The starting design is a 63-residue minibinder that sits against a bacterial nucleoside deaminase, touching it with a long loop and its second helix.

Starting binder: QLSPAAQRRVREWKDIRPYGYSSKISKEALTNALVVRFARENGISEDSPEARAFRRAFERAMQ

Target: MHENDLKFIRIAIDIARRARDKGNHPFGSLLVDEAGNVLLEAENTVTTDRDCTGHAETNLMRLASQKYDRDVLAQCTLYTSTEPCPMCSGAIFWGNVRRVVFGLSQERLYAMIGEADEDVFLLPCRTVFRDVRKPIEVVGPVLEDEAGMVHDGFWV

Structure prediction before any mutation:
């Protein structure tokens, strides 16, 4: 775990709070290059944009792949407030990002939600990446209690 | 004080089920998101008198 990982997870949590303030799901993500510069930030936009794919990480990777070459993205770290869902894990894989750091685990998230069975899509991102031919480093949970707090009172 | 078009949006959106992890989100979150959507559709600020009127009507409809 890199020393700056805590700093950037806190930024992802702040982005998640901004998404929540707009009424979107409390999820935020950012892309950081190897020098520590924040290249892009993204929020969840599912409800404001009426977009079932509007997850923070998918929004981020859509913008990132439009702006940066694969070789640049391969040197970046994606920080996200909550463990990527299977859709977002696929976006990260095809976006050629090789390091992912997340705050809140999917397991803790679904424990919080109190779970509607048909909407549960619990598949850890490490499981999604297990059989891929490009190594992707996953770090997390990081600051899991802080990352979980942004969800307080949001899910009913 | 709401236009007929805005009143239709209130009726249409009060029963909306959001996508994602759960359709059961707080009424405050749903209201905030739909006020943003309404403001964008109409090219107005979320803080405009029109958007505030929409919020009030939507909050009443969610009772």
């Amino acid at each position: 775990m890199h020393e700056n990982d805590l700093k950037f997870i806190r930024i992802a949590i702040d982005i998640a709070r901004r998404a929540r303030d707009k009424g979107n799901h409390p999820f935020g993500s950012l892309l950081v290059d190897e020098a520590g510069n924040v290249l892009l930030e993204a929020e969840n936009t599912v409800t404001t944009d009426r977009d079932c794919t509007g997850h923070a990480e998918t929004n981020l990777m859509r913008l990132a792949s439009q702006k940066y070459d694969r070789d640049v993205l391969a040197q970046c770290t994606l920080y996200t407030s909550t463990e990527p869902c299977p859709m977002c894990s696929g976006a990260i894989f095809w976006g050629n990002v090789r390091r992912v750091v997340f705050g809140l685990s999917q397991e803790r998230l679904y424990a919080m939600i109190g779970e509607a069975d048909e909407d549960v899509f619990l598949l850890p991102c490490r499981t999604v990446f297990r059989d891929v031919r490009k190594p992707i480093e996953v770090v997390g949970p990081v600051l899991e209690d802080e990352a979980g707090m942004v969800h307080d009172g949001f899910w009913v | 004080q709401l236009s007929p078009a805005a009143q239709r949006r209130v009726r249409e959106w009060k029963d909306i089920r959001p996508y994602g992890y759960s359709s059961k989100i707080s009424k405050e979150a749903l209201t905030n998101a739909l006020v943003v959507r309404f403001a964008r559709e109409n090219g107005i600020s979320e803080d405009s008198p029109e958007a505030r009127a929409f919020r009030r009507a939507f909050e009443r409809a969610m009772q």

Nothing here has been assayed: every structure and every effect on binding is a model's prediction.

In the binder's loop, Tyr19 lies against target Arg50 and Cys52, while Tyr21 reaches among target Phe27, His55, Leu109, Tyr110, Ile113 and Trp155. Binder residues 24 to 26 run along the target's C-terminal tail, pairing backbone to backbone. On helix 2, Ala29 and Ala33 face target Gly23, Val36 and Arg37 meet the target's Thr47 to Arg50 stretch, and Arg40 forms a salt bridge with target Asp49.

Each mutant is built on and compared with the best design so far, called the reference.

## Mutant 1

Q: Does L30N/R37K compromise recognition of the target?

A: Yes, predicted recognition is severely compromised, and the starting design remains the reference. On helix 2, Leu30 only grazes target Thr47, whereas Arg37 hydrogen-bonds to that residue's backbone and lies against target Arg50. Lysine keeps the charge but lacks arginine's flat guanidinium group, which may matter. However, the mutant cannot be placed reliably, and neither swap can be blamed alone.

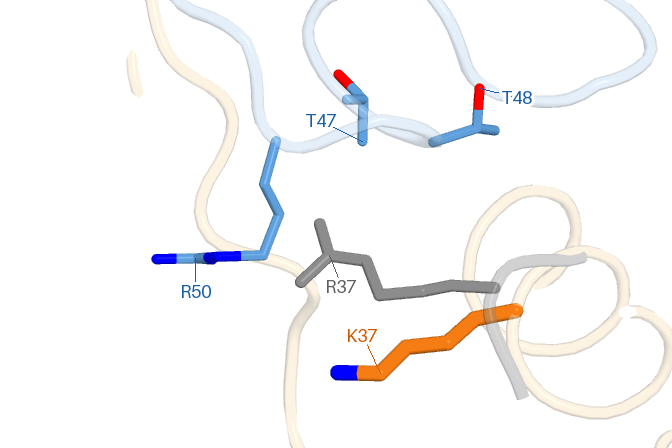
R37K beside target Thr47, Thr48 and Arg50, with the old side chain gray, the new one orange and target residues blue. Throughout, dashed lines are the polar contacts of just the one model drawn; only those that persist from model to model count as bonds in the text.

## Mutant 2

Q: How should the K24Y/S26Q mutant be ranked against the reference in binding the target?

A: Below the reference, by prediction. Loop residues Lys24 and Ser26 make backbone hydrogen bonds with target Val156 and Phe154. These disappear: Tyr24 only skims the tail, although Gln26 bonds to the backbone of target Gly153. Losing the backbone pairing plausibly outweighs that gain.

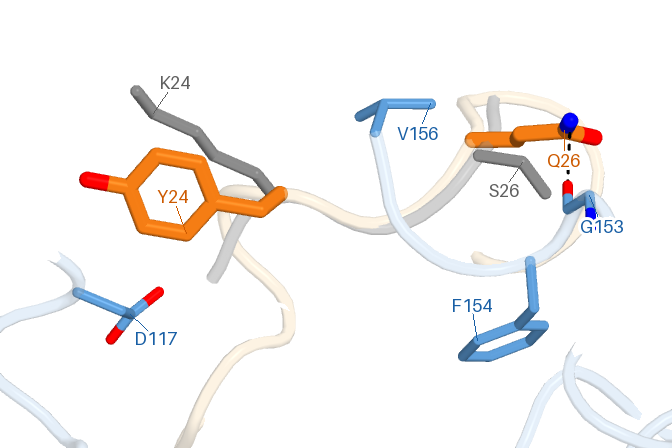
K24Y/S26Q beside target Asp117, Gly153, Phe154 and Val156.

## Mutant 3

Q: I'm tempted to drop Y19F/A29I from the panel. Would that mean missing a better binder?

A: No, drop it; predicted binding declines. In the loop, Phe19 still meets target Arg50 and Cys52 but loses the backbone hydrogen bond to target His25. On helix 2, Ile29 keeps alanine's neighbours, target Gly23 and Phe154. Either the missing hydroxyl or the added bulk could be shifting the loop.

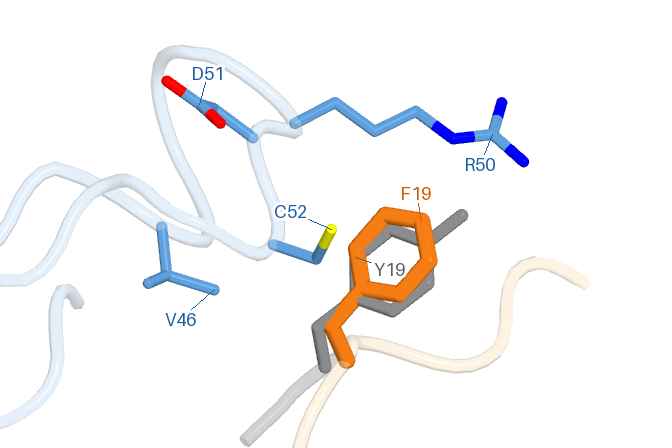
Y19F beside target Val46, Arg50, Asp51 and Cys52.

## Mutant 4

Q: Is S26N expected to increase the affinity of the binder for the target?

A: Yes, an increase is expected, and this mutant becomes the reference. Loop residue Asn26 keeps serine's backbone pairing with target Phe154, rests against that residue, and adds a hydrogen bond to the backbone of target Gly153. Its short amide seems to reach the tail without disturbing the existing pairing.

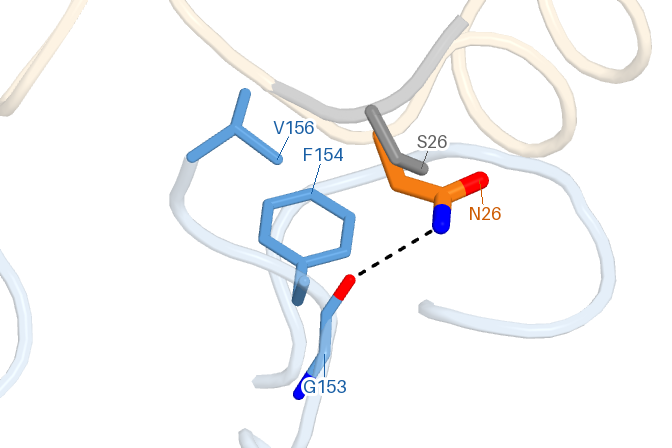
S26N beside target Gly153, Phe154 and Val156.

## Mutant 5

Q: Can you tell me, please, whether binding to the target gets worse or better with S22N/L30S?

A: Much worse, the model predicts. In the reference, loop residue Ser22 touches target Trp155, and helix residue Leu30 brushes target Thr47. The mutant has no dependable placement, so its contacts offer no explanation. Leu30 has now twice been made polar in a poor pair, which could reflect a role in the binder's fold, but neither pair isolates it.

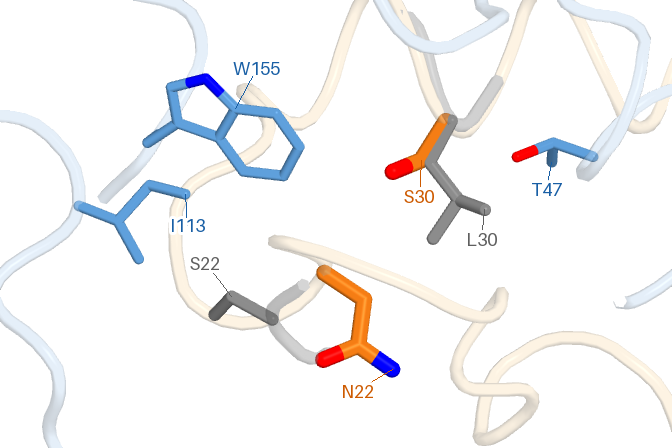
S22N/L30S overlaid on the reference pose, with target Thr47, Ile113 and Trp155.

## Mutant 6

Q: Does A33Y compromise recognition of the target?

A: Yes, modelled recognition suffers badly. Binder Ala33 sits against target Gly23, Thr47 and Thr48, close enough for a backbone hydrogen bond with target Lys22. With tyrosine, no convincing complex emerges. A space that suits a methyl group probably cannot hold an aromatic ring.

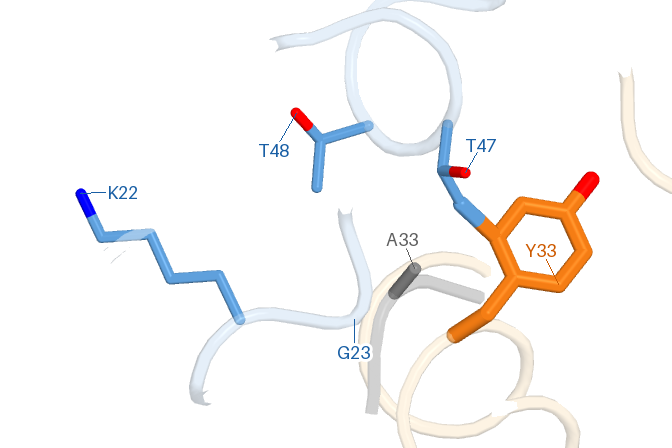
A33Y beside target Lys22, Gly23, Thr47 and Thr48.

## Mutant 7

Q: How should L34A/E46P be ranked against the reference in binding the target?

A: Above the reference in predicted binding, so both swaps carry forward. Neither binder position, 34 in helix 2 or 46 in a loop, contacts the target consistently before or after. Elsewhere, binder Ile16 gains contact with target Arg50, and binder Asn32 and Val36 with target Lys22. The effect looks indirect: proline may stiffen its loop, or alanine may let the helix settle differently.

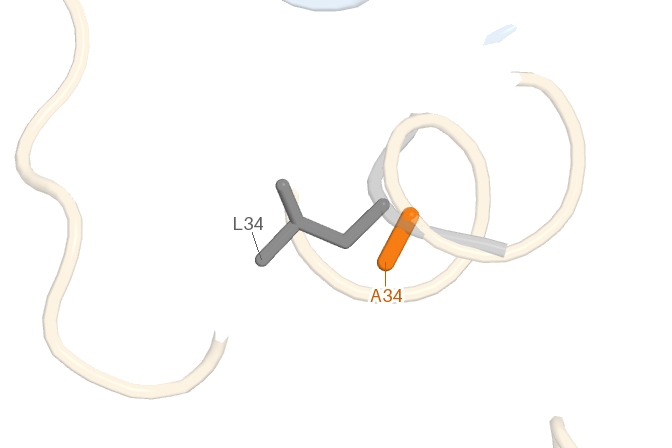
L34A, with no target residue near enough to draw.

## Mutant 8

Q: I'm tempted to drop I16Q/K24Q from the panel. Would that mean missing a better binder?

A: Yes, keep it; it is predicted to bind better and becomes the reference. In the loop, Gln16 stays against target Arg50, while Gln24 keeps the backbone bond with target Val156 and now leans on target Ile113. Binder Gly20 gains a backbone hydrogen bond to target His25. Binder Tyr21 leaves target Phe27, His55 and Leu109 to touch His25 and hydrogen-bond with Tyr110. This reseating may explain the gain, though neither swap earns sole credit.

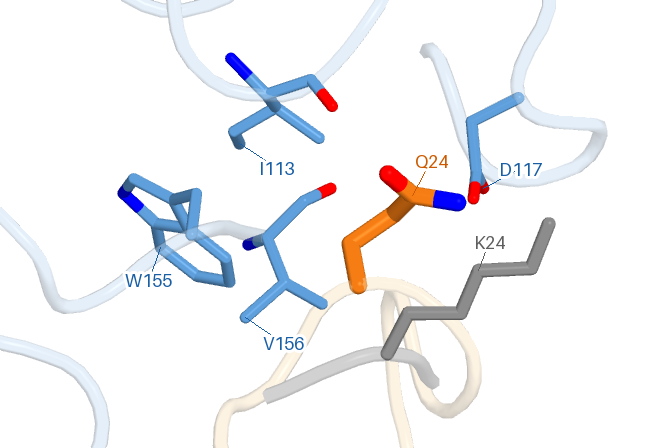
K24Q beside target Ile113, Asp117, Trp155 and Val156.

## Mutant 9

Q: Is R37Y expected to increase the affinity of the binder for the target?

A: No; a large decrease is expected. Binder Arg37 lies against target Thr48 and Arg50, despite sharing the latter's positive charge. Tyrosine removes that repulsion and still meets Arg50, but loses Thr48, and the binder's loop gives up backbone bonds to target His25 and Asp119. Arginine's fit apparently matters more than the charge penalty.

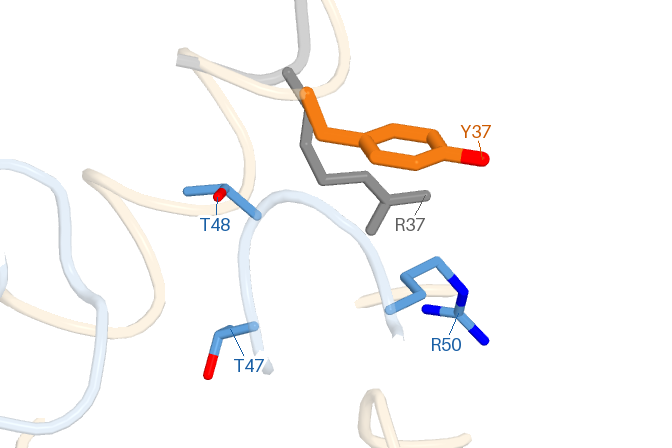
R37Y beside target Thr47, Thr48 and Arg50.

## Mutant 10

Q: Can you tell me, please, whether binding gets worse or better with Y19Q?

A: Far worse, according to the prediction. Binder Tyr19 spans target Arg50 and Cys52, whereas glutamine retains only Cys52. Neighbouring Gly20 and Tyr21 also lose their backbone bonds to the target. The ring probably gives Arg50 a broad surface to rest on, steadying the loop.

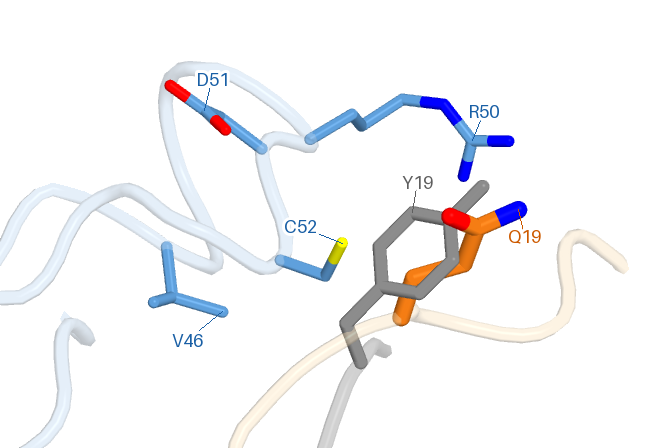
Y19Q beside target Val46, Arg50, Asp51 and Cys52.

## Mutant 11

Q: Does A29V compromise recognition of the target?

A: Yes, computed recognition falls sharply. Binder Ala29 nestles against target Gly23 and Phe154. Valine keeps only Phe154, and the binder's loop loses contacts with target His25, Thr47 and Arg50 while gaining some with Asp117. Even a small branched side chain seems to wedge helix 2 out of position.

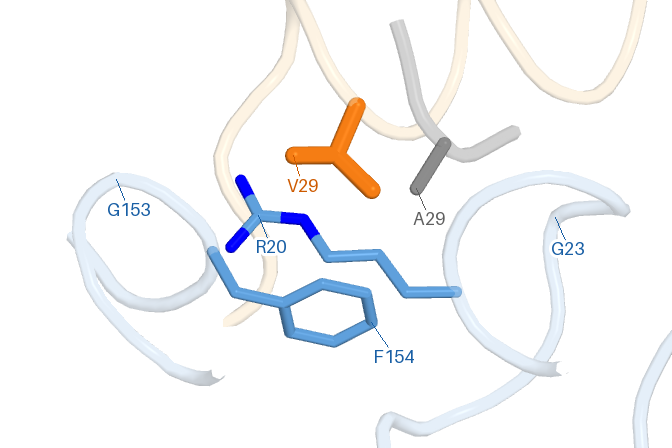
A29V beside target Arg20, Gly23, Gly153 and Phe154.

## Mutant 12

Q: How should A33L be ranked against the reference in binding the target?

A: Far below the reference, as modelled. Binder Ala33 fits against target Gly23 and Thr47 and bonds to the backbone of target Lys22, but the leucine mutant finds no reliable seat. Since tyrosine behaves similarly, size is the likely problem.

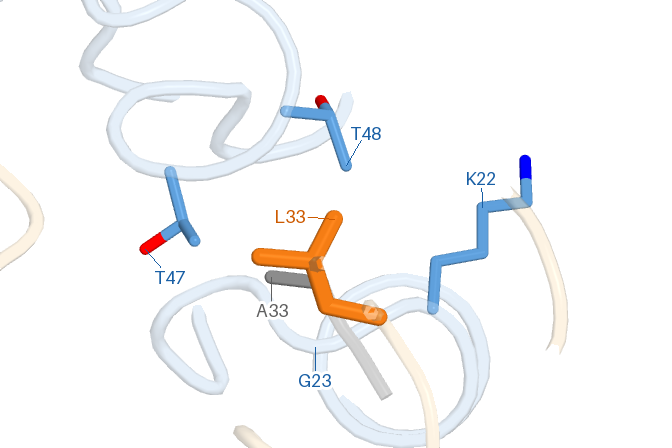
A33L beside target Lys22, Gly23, Thr47 and Thr48.

## Mutant 13

Q: I'm tempted to drop N32Y. Would that mean missing a better binder?

A: No, drop it; predicted binding declines steeply. On helix 2, Asn32 hydrogen-bonds to the backbone of target Asp21. Tyrosine loses that bond and only brushes target residues 21 to 23, while binder Tyr21 slips off target His25. The ring apparently offers little to replace a well-placed amide.

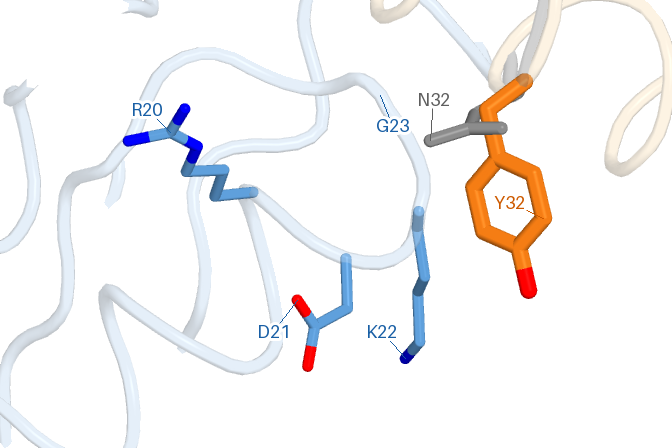
N32Y beside target Arg20, Asp21, Lys22 and Gly23.

## Mutant 14

Q: Is P18S/G20R expected to increase the binder's affinity for the target?

A: No; a large decrease is expected. In the reference, Pro18 touches target Thr47 and the Gly20 backbone bonds to target His25. The mutant's position is uncertain. Proline restricts a backbone and glycine permits unusual turns, so replacing either could spoil the loop's shape.

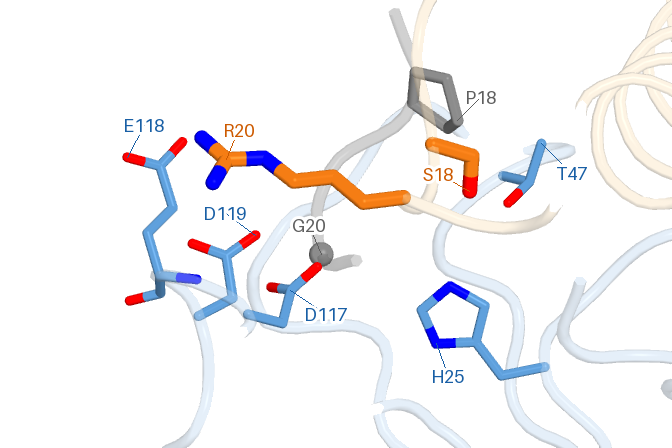
P18S/G20R overlaid on the reference pose, with target His25, Thr47, Asp117, Glu118 and Asp119.

## Mutant 15

Q: Can you tell me, please, whether binding gets worse or better with Y21L/N32Q?

A: Worse, the prediction says. Binder Leu21 gains target Asp117 and Val120, but loses His25, Ile113 and the hydrogen bond to Tyr110. Binder Gln32 preserves the bond to target Asp21 and adds contact with Lys22 and Gly23. The lost tyrosine looks the likelier cause, though this pair cannot establish that.

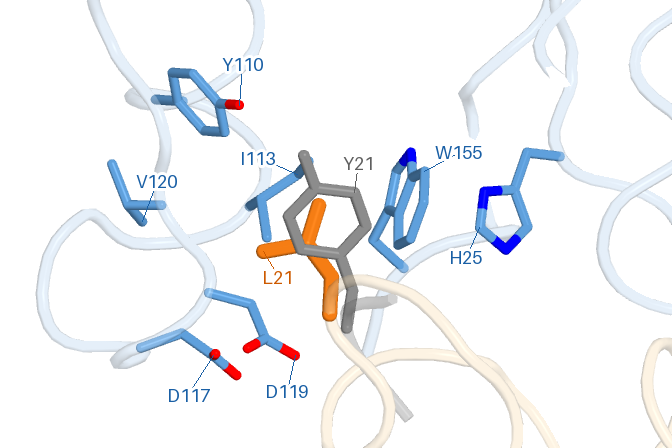
Y21L among target His25, Tyr110, Ile113, Asp117, Asp119, Val120 and Trp155.

## Mutant 16

Q: Does Q24R/N26I compromise recognition of the target?

A: Yes, predicted recognition is heavily compromised. Binder Gln24 and Asn26 hold the target's tail through hydrogen bonds to Gly153, Phe154 and Val156. Isoleucine's side chain cannot hydrogen-bond, and arginine brings length and charge near target Ile113. Either could hurt, but without a trustworthy pose the cause stays open.

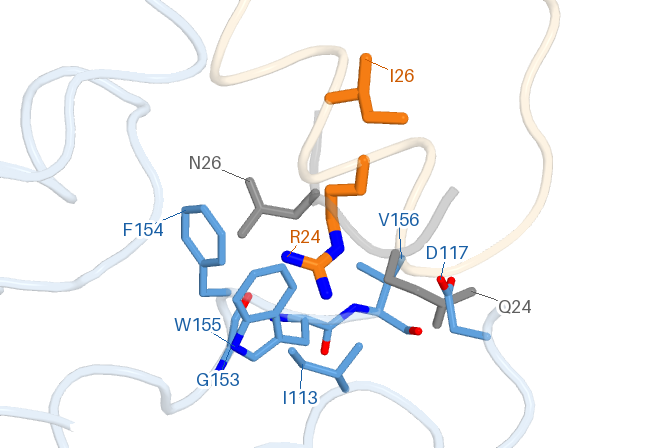
Q24R/N26I overlaid on the reference pose, with target Ile113, Asp117 and Gly153 to Val156.

## Mutant 17

Q: How should Q16R be ranked against the reference in binding the target?

A: Far below the reference in computed binding. Like glutamine, binder Arg16 touches target Arg50, but it adds positive charge where binder Arg37 already supplies some. Repulsion may displace the loop, since Pro18 loses target Thr47 and Gly20 loses its bond to target His25.

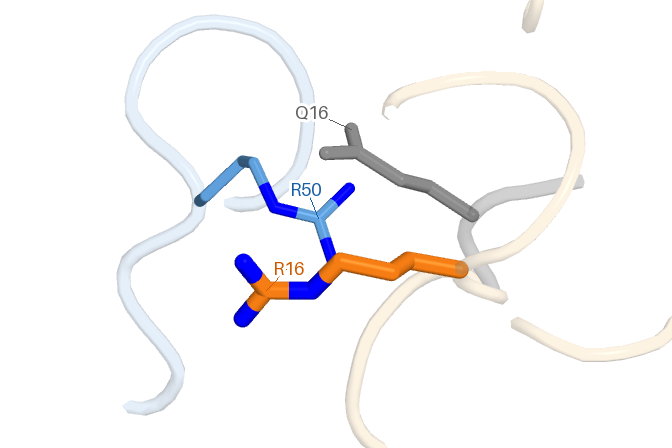
Q16R beside target Arg50.

## Mutant 18

Q: I'm tempted to drop Y21M from the panel. Would that mean missing a better binder?

A: No, drop it; binding is predicted to decline. Binder Met21 keeps target Tyr110, Ile113, Asp119 and Trp155 and gains Asp117, but loses His25 and the hydrogen bond to Tyr110. Binder Pro18 and Gly20 lose their contacts too. This lone swap suggests that hydrophobic bulk cannot fully replace tyrosine's ring and hydroxyl.

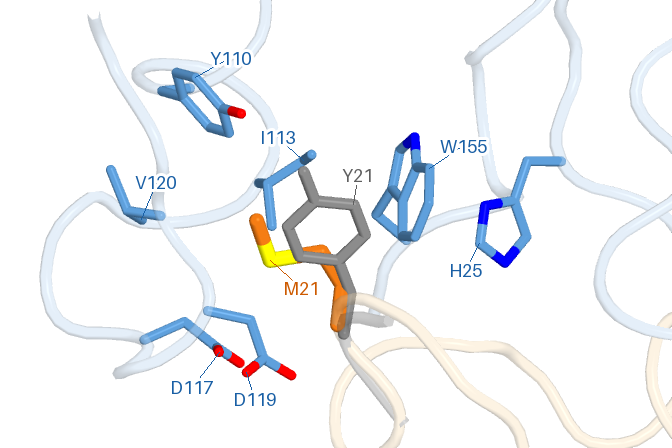
Y21M among target His25, Tyr110, Ile113, Asp117, Asp119, Val120 and Trp155.

## What the target favors

The best design is mutant 8, which carries I16Q/K24Q/S26N/L34A/E46P. It is predicted to bind far better than the start, with a confidently modelled interface.

Final binder: QLSPAAQRRVREWKDQRPYGYSSQINKEALTNAAVVRFARENGISPDSPEARAFRRAFERAMQ

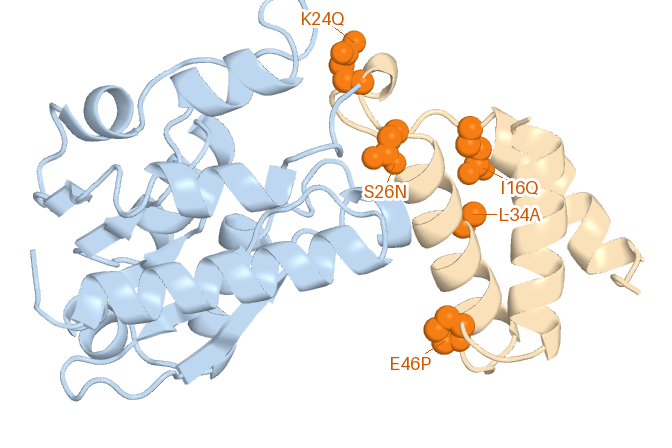
The final complex, with the target pale blue, the binder pale orange and side chains that differ from the start as orange spheres.

In the binder's loop, the predictions favor tyrosine at 19, against target Arg50 and Cys52, and at 21, where it touches target His25 and Trp155 and hydrogen-bonds to Tyr110. They also favor backbone pairing with the target's tail through Gln24 and Asn26, with Ile25 between them resting on target Phe154 and Trp155. Asparagine at 26 helps on its own. Gln16, Gln24, Ala34 and Pro46 are supported only in pairs, as is keeping Pro18 and Gly20.

On helix 2, the predictions favor alanine at 29 and 33, where the helix closes on target Gly23, an amide at 32 for the backbone of target Asp21, and arginine at 37. Binder Val36 and the salt bridge from Arg40 to target Asp49 also belong to the interface, though neither is varied.

The changes they disfavor are added bulk at binder positions 29 and 33, tyrosine at 32 or 37, a positive charge at 16, and loss of either aromatic ring at 19 and 21.